# Mutating a nanobody against a DnaA N-terminal domain protein

The starting design was a 113-residue nanobody (VHH) that had no well-defined placement on its target, a DnaA N-terminal domain-containing protein from Calidifontibacillus erzurumensis. All structures and binding outcomes here were computed, not measured.

Target sequence: MEKTNAKKAGTCVLYSIQKGAIDSKELQQLWTKVQNHLENQLSKQSYETWVKPTELLEINHFKRETIIAVPNEFAQDWLQSRYTKIFKEALYNVTNCCFRVIFVERKEAES

Starting nanobody: DVQLVESGGGLVQPGGSLRLSCAASESSLSKYPMAWYRQGPGEQRELVAVIFPSGQKFYADSVKGRFTISRDNAKNMVYLLMSNLRPEDTAVYYCNRGRRTPWGQGTQVTVSS

Numbering is sequential along each chain, not by an antibody scheme. Residues belong to the binder unless marked as the target's. Each variant was made from the baseline, the best design at that point.

## Variant 1: P33V

P33V raised predicted affinity and became the baseline. The nanobody now took a definite pose, with V33 in CDR1 against target F74. Valine offers a branched hydrophobic surface to an aromatic ring and lifts proline's backbone constraint, and either may have helped.

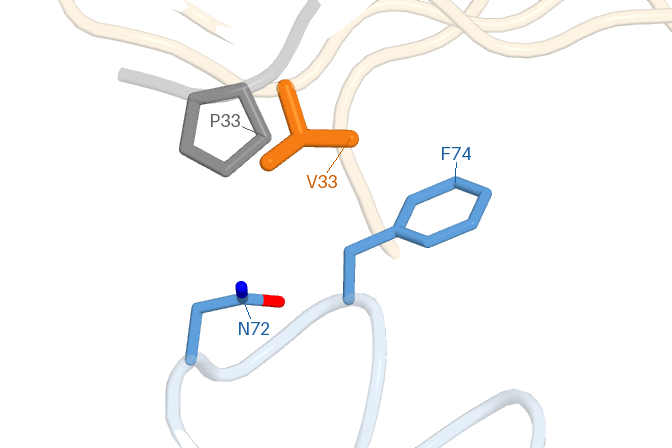
P33V beside target N72 and F74, with the old side chain gray, the new one orange and target residues blue. Throughout, dashed lines are the polar contacts of just the one model drawn; the text goes by what most predictions agree on, which may be fewer bonds.

## Variant 2: R99P

With R99P, the nanobody was predicted to bind far worse. R99 in CDR3 had rested against target D77, and the variant had no reliable pose. Losing a positive charge beside an acidic residue probably hurt, and proline may also have distorted the loop.

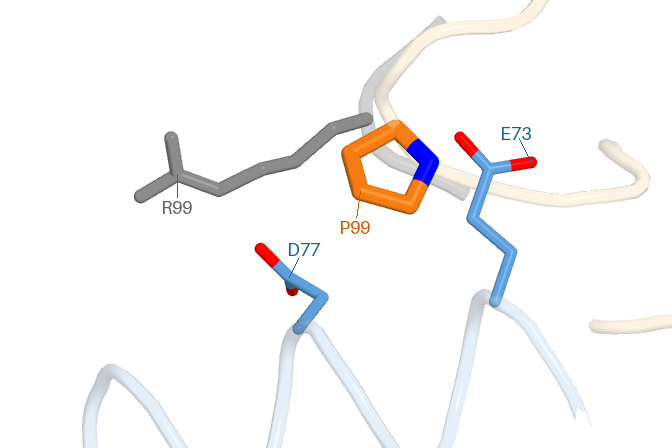
R99P near target E73 and D77.

## Variant 3: F58T

The F58T mutant was expected to bind far less tightly than the baseline. F58 in CDR2 had lain across target Q45, T49 and W50. Small, polar threonine presumably could not cover that helical surface, and the placement became uncertain.

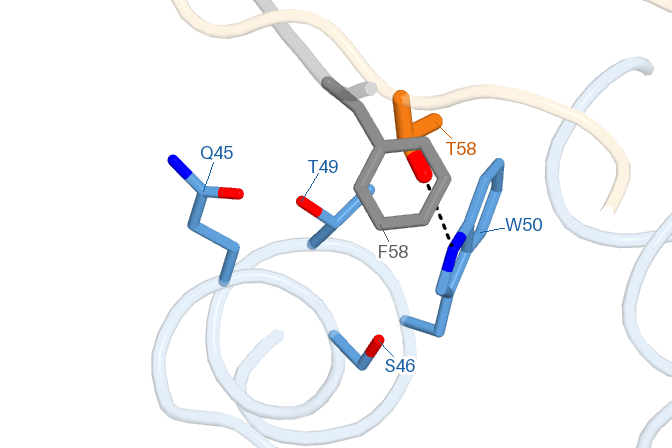
F58T with target Q45, S46, T49 and W50.

## Variant 4: F52V

F52V sharply lowered predicted affinity. F52, also in CDR2, had contacted target T49 and W50, and no clear pose remained without it. Valine is still hydrophobic, which suggested that the ring's reach or flat shape mattered.

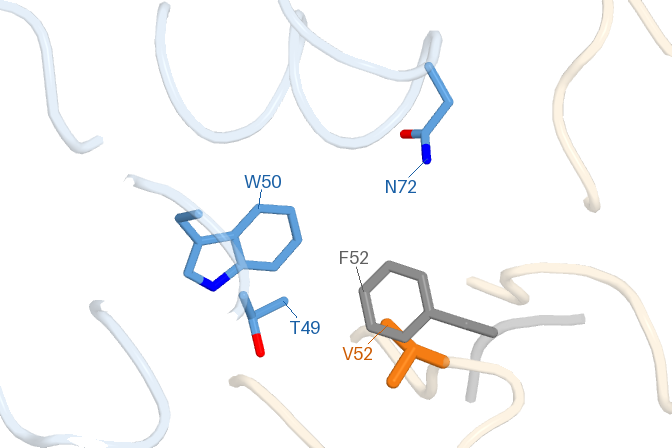
F52V with target T49, W50 and N72.

## Variant 5: V33I, Q56T, Y59N

With V33I, Q56T and Y59N together, modelled binding was worse. V33 had met target F74, Q56 had grazed target E48 and T49, and Y59 had made a backbone hydrogen bond to target Q45. The variant could not be placed reliably. The larger isoleucine may have crowded target F74, but no mutation was isolated.

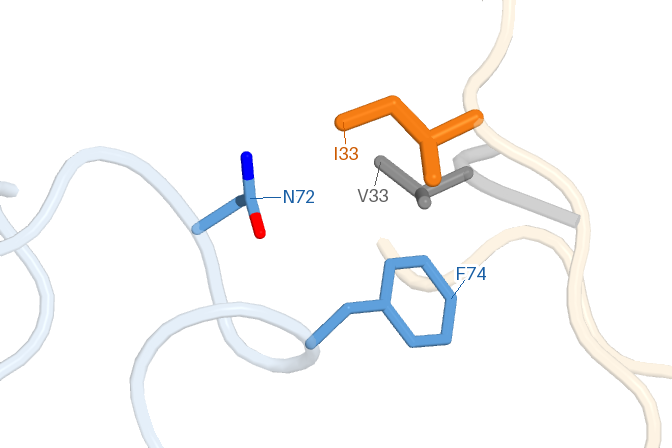
V33I beside target N72 and F74.

## Variant 6: R100Y

The R100Y mutant was predicted to bind much more weakly than the baseline. R100 in CDR3 had lain against target E73 and formed a salt bridge with it. Neutral tyrosine cannot supply that charge pairing, a likely reason the pose dissolved.

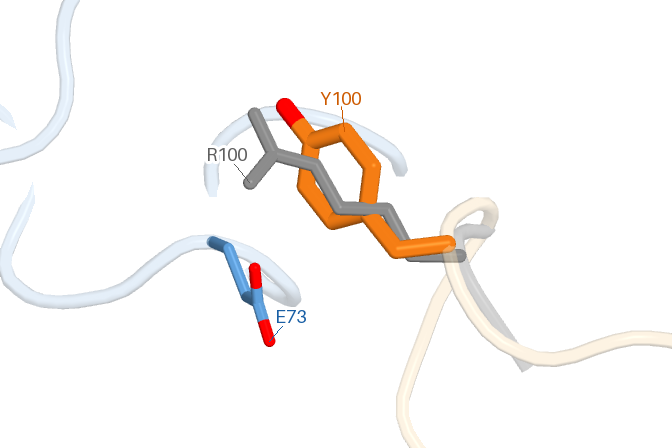
R100Y next to target E73.

## Variant 7: F58L

F58L caused a large drop in computed affinity. The ring's contacts with target Q45, T49 and W50 gave way to an unsettled pose. Since leucine, like threonine, fared poorly, hydrophobicity alone seemed insufficient here.

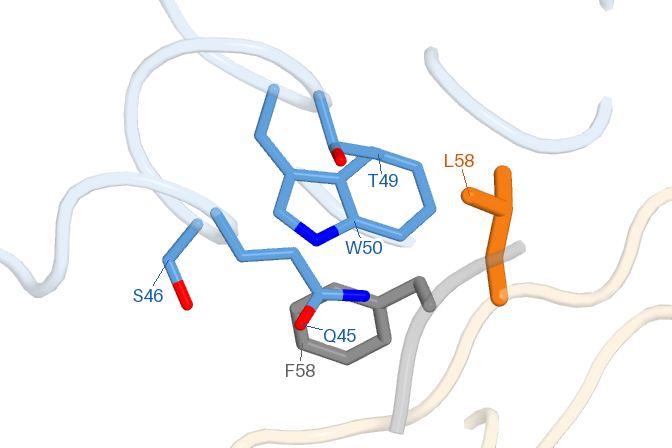
F58L with target Q45, S46, T49 and W50.

## Variant 8: F58V, Y59E, R99N

Carrying F58V, Y59E and R99N, the nanobody was expected to bind far worse. No dependable interface replaced the contacts of F58 with target Q45, T49 and W50, of Y59 with target Q45, and of R99 with target D77. Single mutations at 58 and 99 had already been costly, so either position could have contributed.

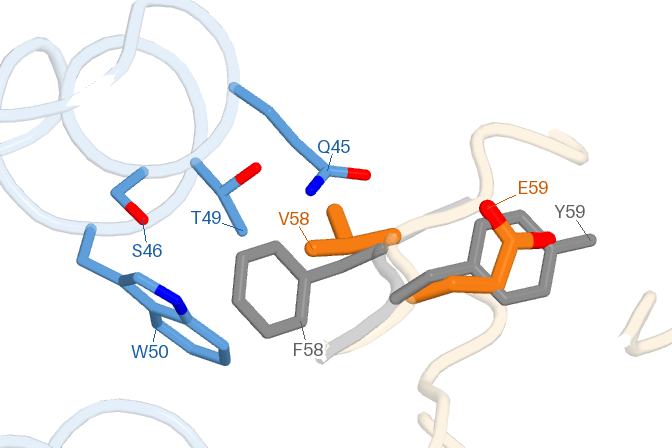
F58V and Y59E laid onto the baseline pose, near target Q45, S46, T49 and W50.

## Variant 9: A35W, Q56L, F58M

The A35W, Q56L and F58M mutant was predicted to hold the target far less tightly than the baseline. A35 had touched target F74, Q56 had skimmed target E48 and T49, and F58 had covered target Q45, T49 and W50. Afterwards the placement was unresolved. Crowding by tryptophan at 35 and loss of the ring at 58 were both plausible causes.

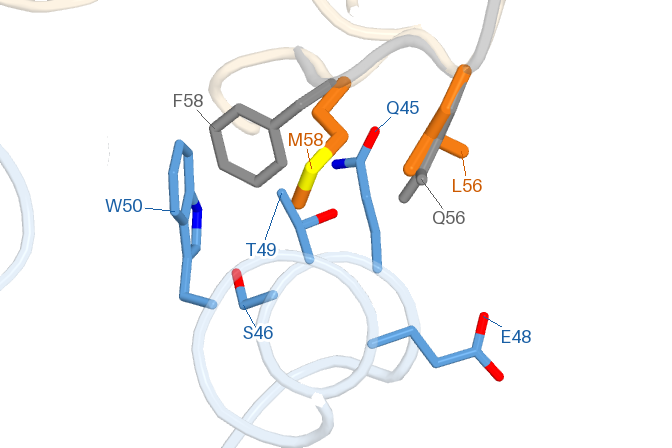
F58M and Q56L laid onto the baseline pose, near target Q45, E48, T49 and W50.

## Variant 10: V50I, G98A, R99S

Together, V50I, G98A and R99S greatly reduced predicted affinity. V50 had sat against target F74, G98 had brushed the same ring, and R99 had met target D77. No convincing pose survived, perhaps because of added bulk around the ring, the lost charge, or both.

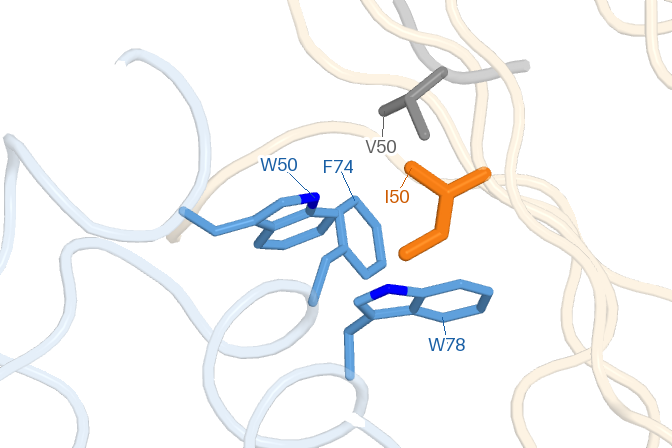
Binder V50I among target W50, F74 and W78.

## Variant 11: R99D

With R99D, computed binding was far worse. The contact with target D77 was gone, along with any definite placement. Aspartate put a negative charge where arginine had faced an acidic surface, so repulsion was a reasonable explanation. Like proline, it also removed the long, positive side chain.

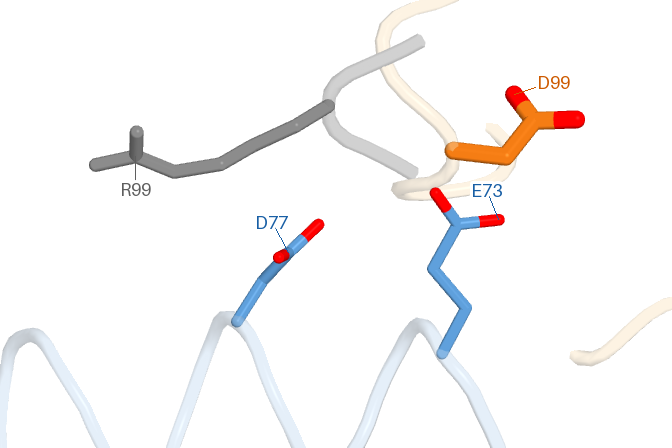
R99D laid onto the baseline pose, near target E73 and D77.

## Variant 12: Q56H

The Q56H mutant was expected to bind more tightly than the baseline. Q56 in CDR2 had only grazed target E48 and T49, whereas H56 lay against target T49 and hydrogen-bonded to it. The rigid imidazole probably presented a polar group to the threonine more steadily than flexible glutamine. The baseline now carried P33V and Q56H.

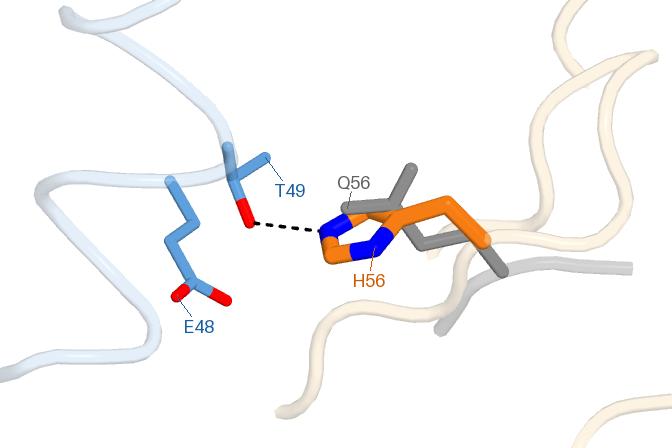
Q56H beside target E48 and T49.

## Variant 13: V33H, R97K, R99P

V33H, R97K and R99P together cut predicted affinity steeply. In the baseline, V33 touched target N72 and F74, R97 had no lasting partner, and R99 now leaned on target E73. The variant had no settled pose. R99P had been damaging alone and may have sufficed, so little could be learned about the other mutations.

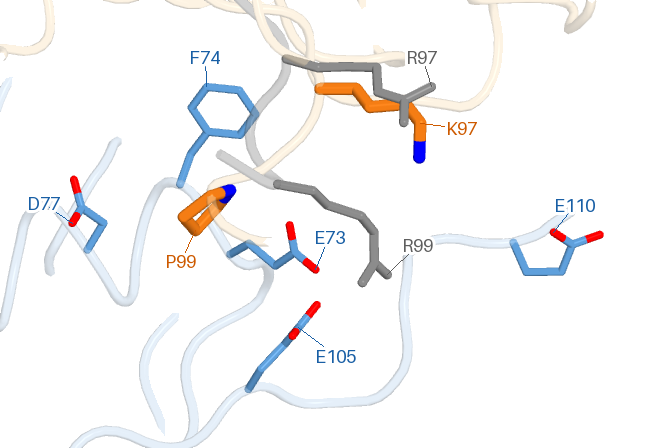
R99P and R97K with target E73, F74, D77, E105 and E110.

## Variant 14: F58L with H56 present

When F58L was made on the current baseline, predicted binding was again far worse. F58 had still spanned target Q45, T49 and W50, and leucine again left the placement uncertain. The hydrogen bond from H56 apparently could not compensate for the missing ring.

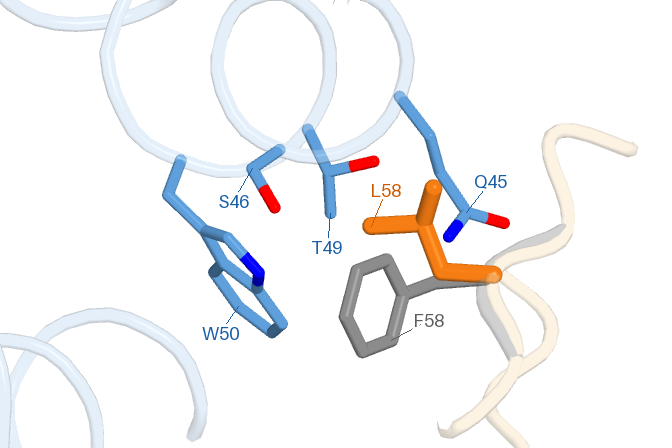
F58L laid onto the baseline pose, near target Q45, S46, T49 and W50.

## Variant 15: F58W, N96V, G98S

The F58W, N96V and G98S mutant was predicted to bind more tightly than the baseline, and replaced it. W58 kept the contacts with target Q45, T49 and W50, and its larger ring system also reached target W78. In CDR3, N96 and G98 had lacked steady partners. Now V96 and S98 both met target F74, and S98 hydrogen-bonded to target E110.

The pose also shifted. Framework Y37 gained a hydrogen bond to target D77, and L47 and V50 came against target W50. Meanwhile V50 left target F74, F52 left target W50, and H56 no longer nestled against target T49. Fuller coverage of the target's aromatic residues probably outweighed these losses, though no single mutation could be credited.

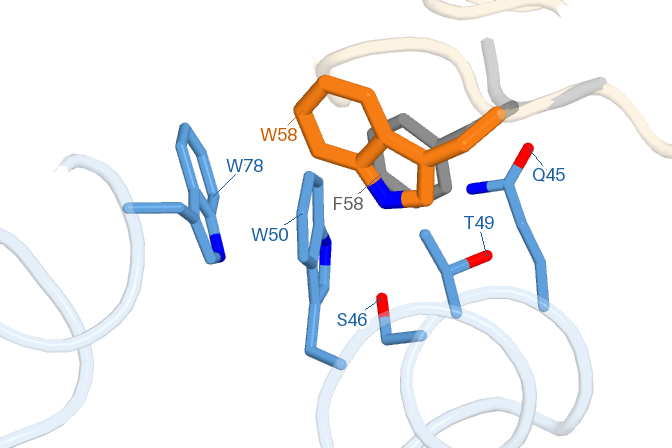
F58W with target Q45, S46, T49, W50 and W78.

## Variant 16: A35V, Y59R, V96L

A35V, Y59R and V96L together lowered modelled affinity. V35 still touched target F74 and R59 kept the backbone hydrogen bond to target Q45, but L96 lost valine's contact with target F74. The pose moved, bringing V33 to target N72, L47 to target F74 and F52 to target W50. It also broke the hydrogen bond from Y37 to target D77 and separated L47 from target W50 and W58 from target W78. Larger side chains around target F74 may have displaced the nanobody.

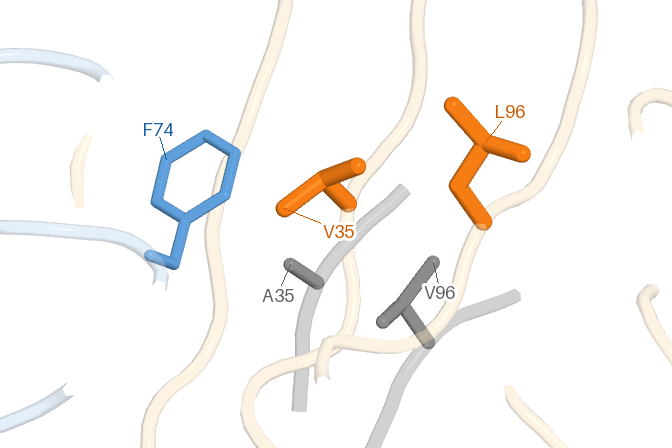
A35V and V96L around target F74.

## Variant 17: V50I

With V50I alone, the nanobody was predicted to bind worse. V50 had contacted target W50, but I50 met target F74 instead, and Y37 lost its hydrogen bond to target D77. Even one extra carbon seemed enough to disturb this closely fitted region.

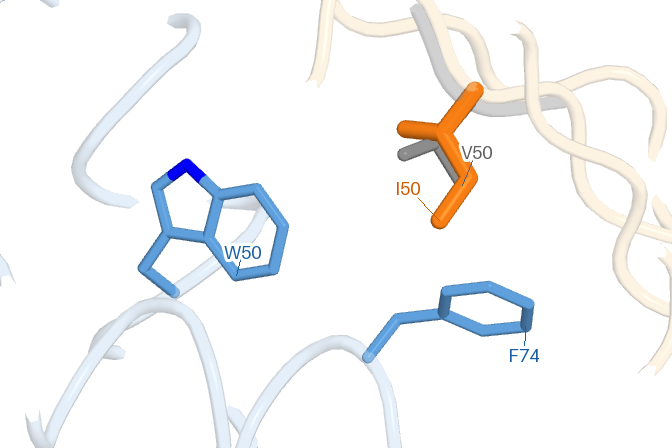
Binder V50I with target W50 and F74.

## The final design

Variant 15 was the best overall, carrying P33V, Q56H, F58W, N96V and G98S. It was predicted to bind far better than the starting design, with a confidently modelled interface.

Final nanobody: DVQLVESGGGLVQPGGSLRLSCAASESSLSKYVMAWYRQGPGEQRELVAVIFPSGHKWYADSVKGRFTISRDNAKNMVYLLMSNLRPEDTAVYYCVRSRRTPWGQGTQVTVSS

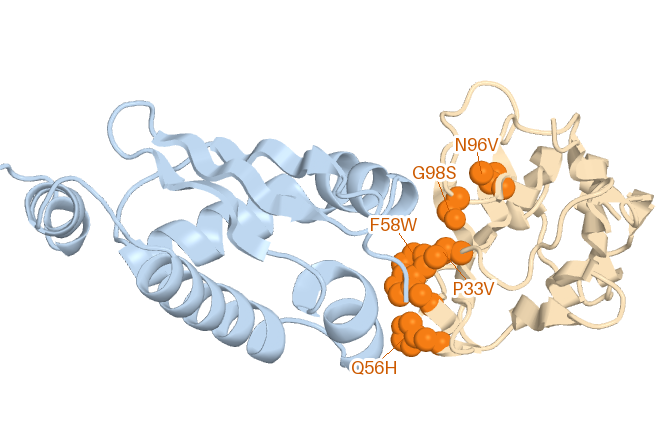
The final complex, with the target pale blue, the binder pale orange and side chains that differ from the start as orange spheres.

## What this target wants from a binder

The predictions favored aromatic CDR2 side chains against the helical surface bearing target Q45, T49 and W50. Position 58 accepted phenylalanine or tryptophan, while every non-aromatic replacement, alone or in combination, fared far worse. F52 was preferred to valine, and H56 supplied a hydrogen bond to target T49. The bond from Y59 to target Q45 involved the backbone, and L47 and V50 added hydrophobic cover for target W50.

Around target F74, the favored side chains were compact: V33, A35, V96 and S98, alongside framework Y37, which also hydrogen-bonded to target D77. CDR3 was best left positive toward the acidic residues nearby. In the final model, R99 and R100 formed salt bridges with target E110 and E105, respectively, and both made backbone hydrogen bonds to target E73.

The predictions argued against removing the rings at 52 or 58, replacing either of those arginines, or enlarging V50. Extra bulk at 33, 35 and 96 also looked unfavorable, although that evidence came only from combined mutations.